# Nanobody recognition of urease subunit gamma

Target, bacterial urease subunit gamma: MKLNYPESIAYISSELMEAARDGKMTVAEMMDWGTKLLTRDQVMEGVPEMIHDVQIECLFPDGNKLVTVHDPIR

Starting nanobody, numbered sequentially along the chain: QVQLQESGGGLVQAGGSLRLSCAASGSSIDGWVMGWYRQAPGKQRELVAVIEGGSLTYADSVKGRFTISRDNAKNTVYLQMDSLRPEDTAVYYCNAFNLLEPNTTYWGQGTQVTVSS

Here is the predicted structure of the unmutated complex.
């Protein structure tokens, strides 16, 4: 089943927040990893081109940090 | 539980205009992410426009011709479609998403738009 626009953002956001809580990646590593969470064939047509950024304040073990993933669906 | 009902589809000549409506019942859609999608025969359903708060986003193929809007008092979302082309022919679907319920989306049954050349 292909994800629509808000489902895609919610999925990416959830994965980033969980990964931040685990504390095993830096912000930079998560920004790169965030581009690998969904592929074009997992989402509805048009969704990749219309999601430009996903920006989430994530809780890491050492505090809140802003994670921005540019063009997350490639 | 939310029900969505689209209306306003029909047959129109190229260059014409239509306004689609998506009336929601069962809950207020204030603050929800609302969108219009379309599916032409033999094609996959595709995203057309999204409204979230004051943010409006459009597919490149419809920019400048289509306008998404909402009227929270009527619990309704609209898609104004101007300068219609035969390529816009499709069933148009309304979608609603409450960020507080991220595992649930709601779809309408669709309304047919047919643009003749």

The structures and effects on binding described here are a model's predictions, presumably reasonable but not measured.

## N95H and F97W

Both substitutions fell in the binder's CDR3, where N95 grazed target N4 and P6, and F97 rested against that proline. Predicted binding was far weaker than for the starting design, which remained the reference. The model could not place the candidate reliably, perhaps because the larger side chains crowded target P6.

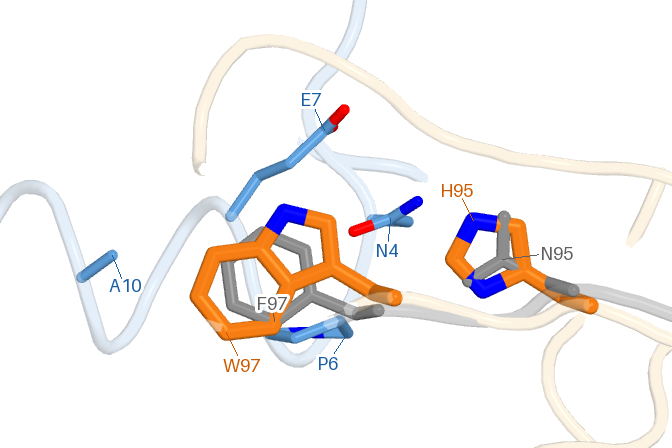
F97W and N95H with target N4, P6, E7 and A10, showing old side chains in gray, new ones in orange and target residues in blue. Each close-up shows one of several predicted models, with close polar atoms joined by dashes; the discussion ignores those that don't recur across predictions.

## N95E

Binder N95, in light contact with target N4 and P6, became glutamate. This candidate came out ahead in the prediction and became the reference. E95 hydrogen-bonded to target N4 and lay against P6, while binder F97 gained contact with target E7. The longer polar side chain probably closed a gap.

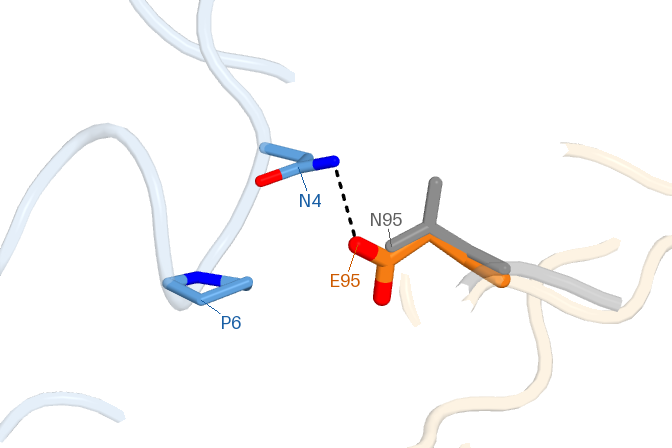
N95E with target N4 and P6.

## A59L and F97V

Binder A59 in CDR2 only brushed target M50, whereas F97 covered target P6, E7 and A10. With leucine and valine in their places, the nanobody was far less likely to bind, by the model. No dependable pose emerged. Valine's branching may have suited the loop poorly, although the leucine could also have been responsible.

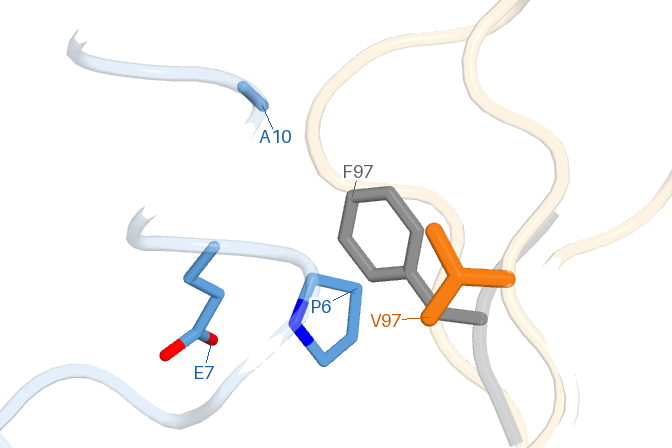
F97V with target P6, E7 and A10.

## V33K

Lysine replaced binder V33, a CDR1 residue nestled against target Y5 and P6. The candidate was predicted to bind far worse, and its placement was uncertain. A long, charged chain presumably fitted badly where a compact hydrophobic one had met the two rings.

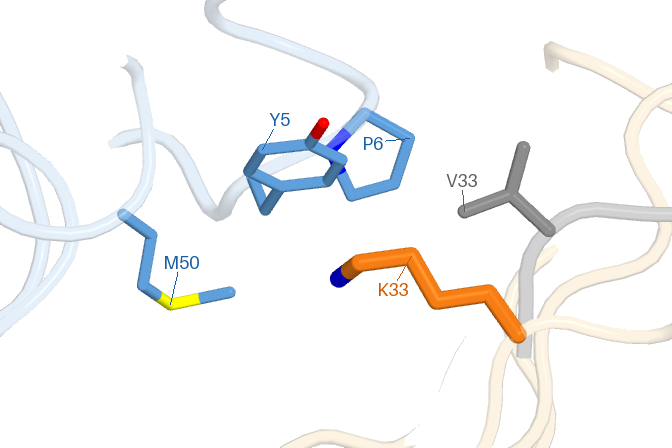
V33K with target Y5, P6 and M50.

## V50P and Y58W

These substitutions altered CDR2, where binder V50 leaned on target Y5 and binder Y58 skimmed target M50. The pair fell far behind in the prediction, yielding no trustworthy complex. Proline may have disturbed the strand by removing a backbone hydrogen-bond donor, but its effect could not be separated from the tryptophan's.

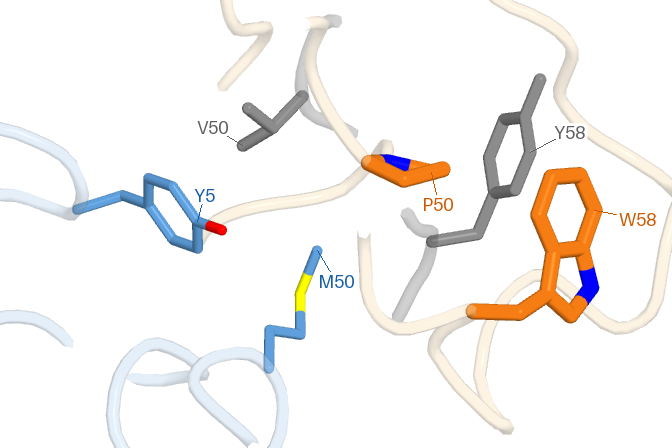
V50P and Y58W laid onto the earlier design's pose, with target Y5 and M50.

## F97G and L99T

Glycine removed the binder ring that touched target P6, E7 and A10, and threonine replaced L99, a CDR3 residue with no lasting target contact. Predicted binding was stronger, and both substitutions were carried forward. G97 scarcely reached target P6, but T99 settled against target P6 and I9, and binder E52 gained a hydrogen bond to target Y5. Glycine may have let the loop bring threonine inward, though neither was tested alone.

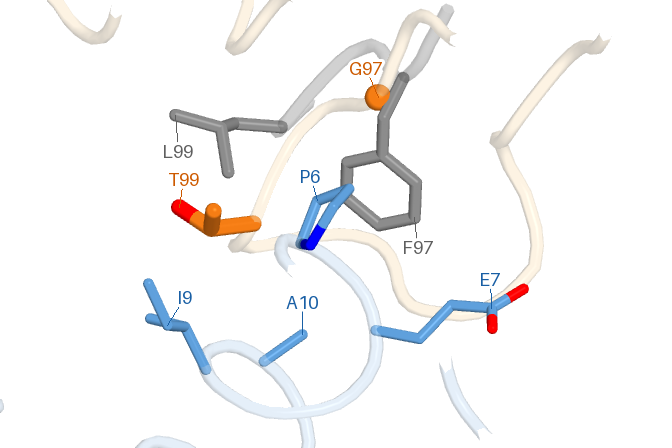
F97G and L99T with target P6, E7, I9 and A10.

## P102Y and T105N

Farther along CDR3, binder P102 lay against target A10, and binder T105 touched and hydrogen-bonded to target E7. With tyrosine and asparagine there, the candidate was predicted to bind worse and was set aside. It docked differently: Y102 hydrogen-bonded to target E57 and touched L66, while N105 hydrogen-bonded to target Q55 and T68. These contacts apparently did not make up for the earlier arrangement.

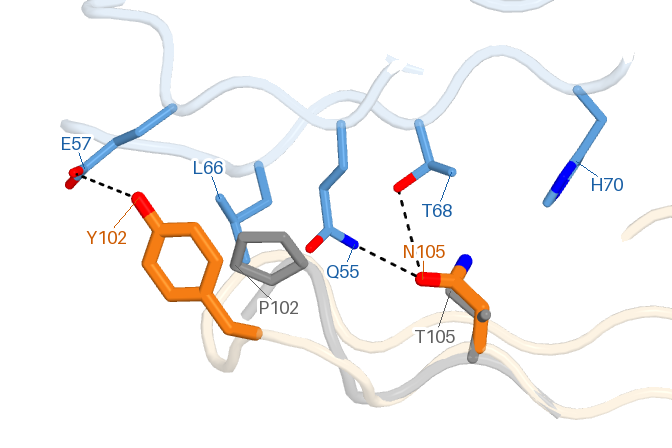
T105N and P102Y with target Q55, E57, L66, T68 and H70, the old binder laid onto the new pose.

## A59G and L100P

Glycine replaced binder A59, at the fringe of target M50, and proline replaced L100 in CDR3, which had no consistent target partner. By the model, binding became much less likely, with no reliable pose. The old contacts did not explain this, although both substitutions could have altered backbone shape.

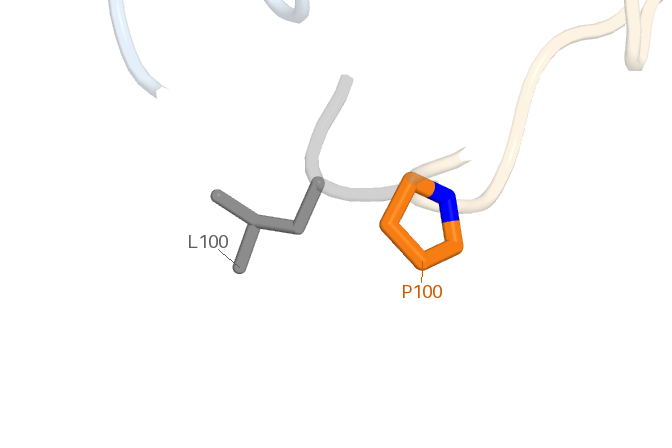
L100P laid onto the earlier design's pose, with no target residue near enough to draw.

## G97W

Binder G97, which just grazed target P6, became tryptophan. The candidate came out far behind the reference in the prediction and could not be positioned with confidence. The bulky indole probably did not fit this arrangement of the loop.

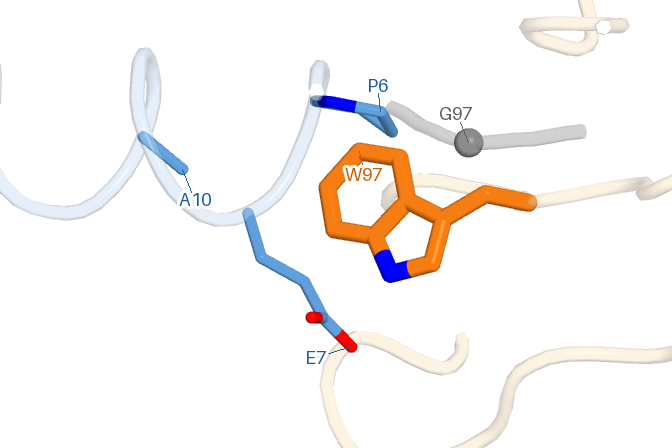
G97W with target P6, E7 and A10.

## T99S and L100V

Two binder side chains were shortened: T99, which rested on target P6 and I9, and L100, which made no persistent contact. Predicted binding was much weaker, and the pose was left in doubt. Threonine's methyl group may have mattered against this nonpolar patch, or valine may have reshaped the loop.

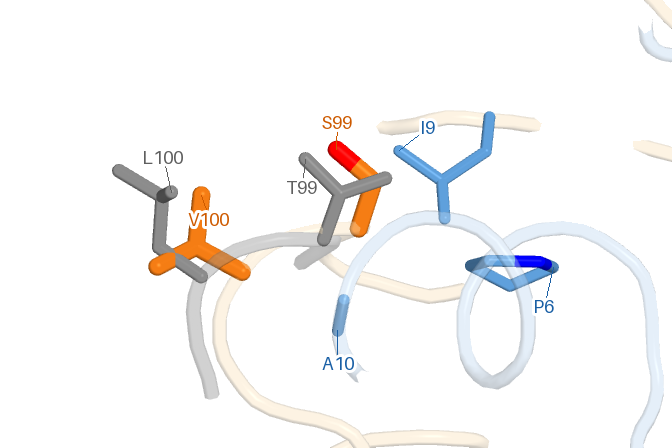
T99S and L100V with target P6, I9 and A10.

## E52I and Y58F

Both substitutions removed polar groups from CDR2, where binder E52 hydrogen-bonded to target Y5 and binder Y58 brushed target M50. The nanobody was predicted to bind much worse. I52 hardly met target Y5, F58 still only brushed M50, and binder T99 lost its contact with target P6. The missing hydrogen bond was a plausible cause, though not an isolated one.

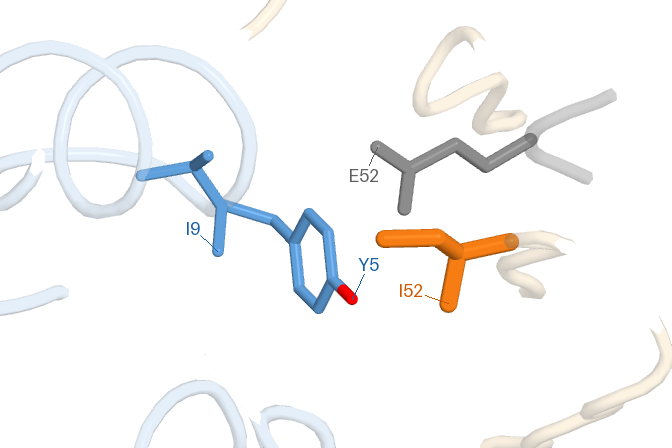
E52I with target Y5 and I9.

## Y58F and E95I

Binder Y58, bordering target M50, again became phenylalanine, and isoleucine replaced binder E95, which hydrogen-bonded to target N4 and pressed against N4 and P6. The prediction put this candidate far behind. The packing remained, but I95 could not hydrogen-bond to target N4, and binder T105 lost its bond to target E7. Those losses probably mattered, although Y58F could have hurt both this candidate and the previous one.

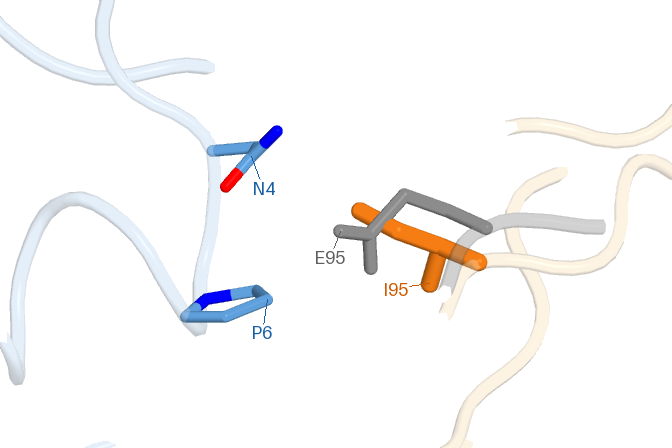
E95I with target N4 and P6.

## E95N and T105N

Binder E95, hydrogen-bonded to target N4, reverted to asparagine, and binder T105, bonded to target E7, also became asparagine. The candidate was more likely to bind, by the model, and became the reference. N95 only grazed target N4 and P6, but N105 hydrogen-bonded to both N4 and E7. Its amide, both donor and acceptor, seemingly took over the glutamate's role.

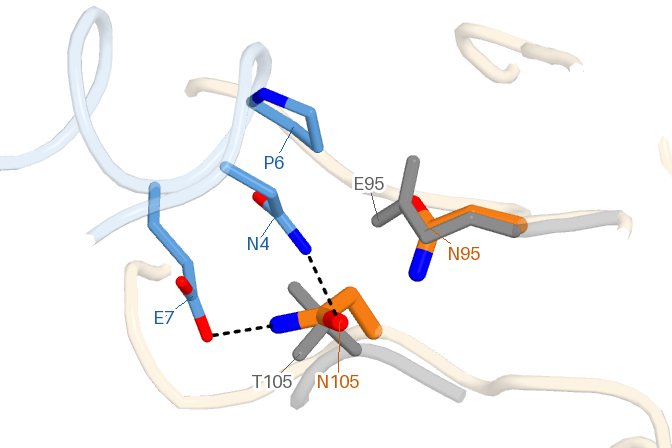
T105N and E95N with target N4, P6 and E7.

## P102Y and T104D

In CDR3, tyrosine replaced binder P102, which touched target A10, and aspartate replaced binder T104, which had no regular target contact. The pair was predicted to bind better and entered the reference. Y102 lay against target L3 and E7, while D104 found no steady partner. Binder N95 gained a hydrogen bond to target N4 as binder N105 lost its bond to E7. The ring may have added useful surface, but the earlier result with P102Y suggested that any benefit depended on binder positions 95 or 104.

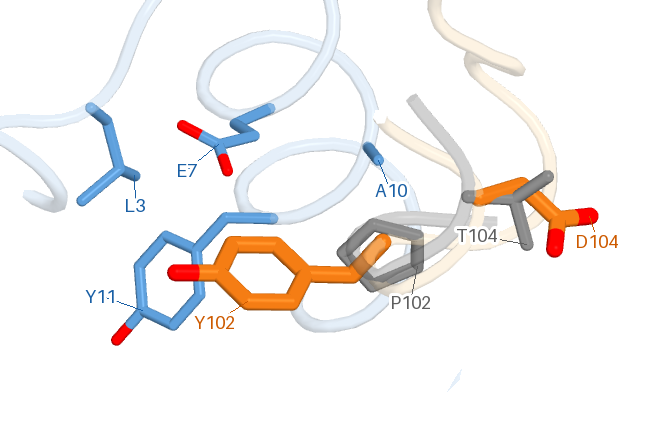
P102Y and T104D with target L3, E7, A10 and Y11.

## V50L and N95T

Leucine replaced binder V50, set against target Y5, and threonine replaced binder N95, hydrogen-bonded to target N4. Predicted binding was weaker, so the reference stood. In a different pose, L50 met target A28 and M31, and T95 had no stable contact. Extra bulk beside target Y5 or a shorter reach toward N4 may have disfavored the previous fit.

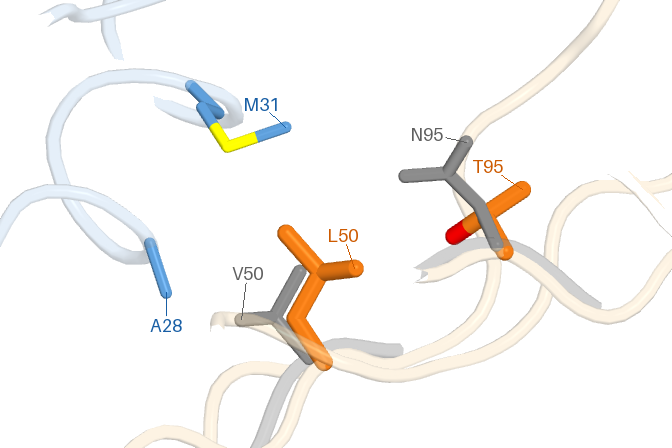
V50L and N95T with target A28 and M31, the old binder laid onto the new pose.

## D30S and G31S

Serines replaced binder D30 and G31 in CDR1, neither of which consistently touched the target. The candidate came out about level in the prediction, and the reference was kept. The serines made no lasting contact either, which probably explained the indifference.

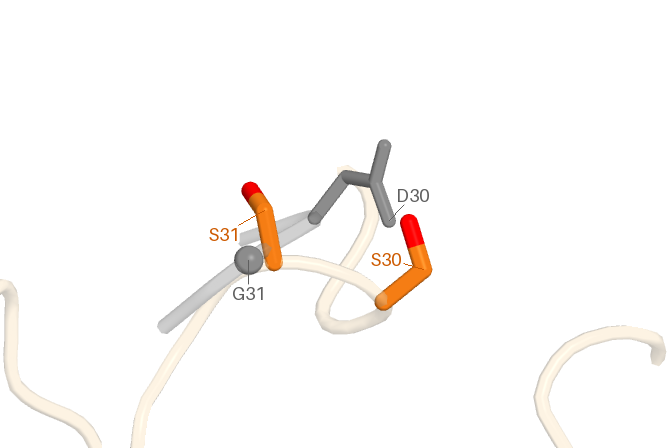
D30S and G31S, with no target residue near enough to draw.

## The final design and what the predictions favored

The best design carried F97G, L99T, P102Y, T104D and T105N, with position 95 back at asparagine. It was predicted to bind far better than the starting nanobody, through a confidently modelled interface.

Final sequence: QVQLQESGGGLVQAGGSLRLSCAASGSSIDGWVMGWYRQAPGKQRELVAVIEGGSLTYADSVKGRFTISRDNAKNTVYLQMDSLRPEDTAVYYCNAGNTLEYNDNYWGQGTQVTVSS

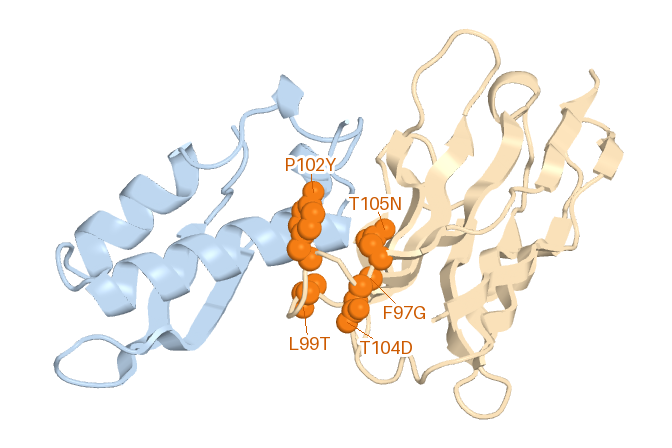
The final complex, with the target in pale blue, the binder in pale orange and side chains that differ from the start as orange spheres.

The predictions favored a binder gathered around the target's N-terminal stretch, K2 to I9, and its M44 to M50 segment. Framework residues, never varied, supplied much of the interface. Binder Y37 and W107 lay against target N4 and M44, and binder Q44 hydrogen-bonded to target K2. Binder L47 touched target Y5, G46, V47 and M50 and made a backbone hydrogen bond with E45.

Around target Y5, the model preferred compact hydrophobic valines at binder positions 33 and 50, with a hydrogen-bonding glutamate at 52. In CDR3 it favored polar side chains at 95 and 105 able to reach target N4. Glycine at 97 together with threonine at 99 suited target P6 and I9, and tyrosine at 102, accompanied by binder N95 and D104, suited target L3 and E7.

The clearest things to avoid, by the model, were lysine at binder position 33 and tryptophan at 97. Paired substitutions argued less directly against proline at 50 or 100, isoleucine at 52 or 95, serine at 99 and replacing Y58.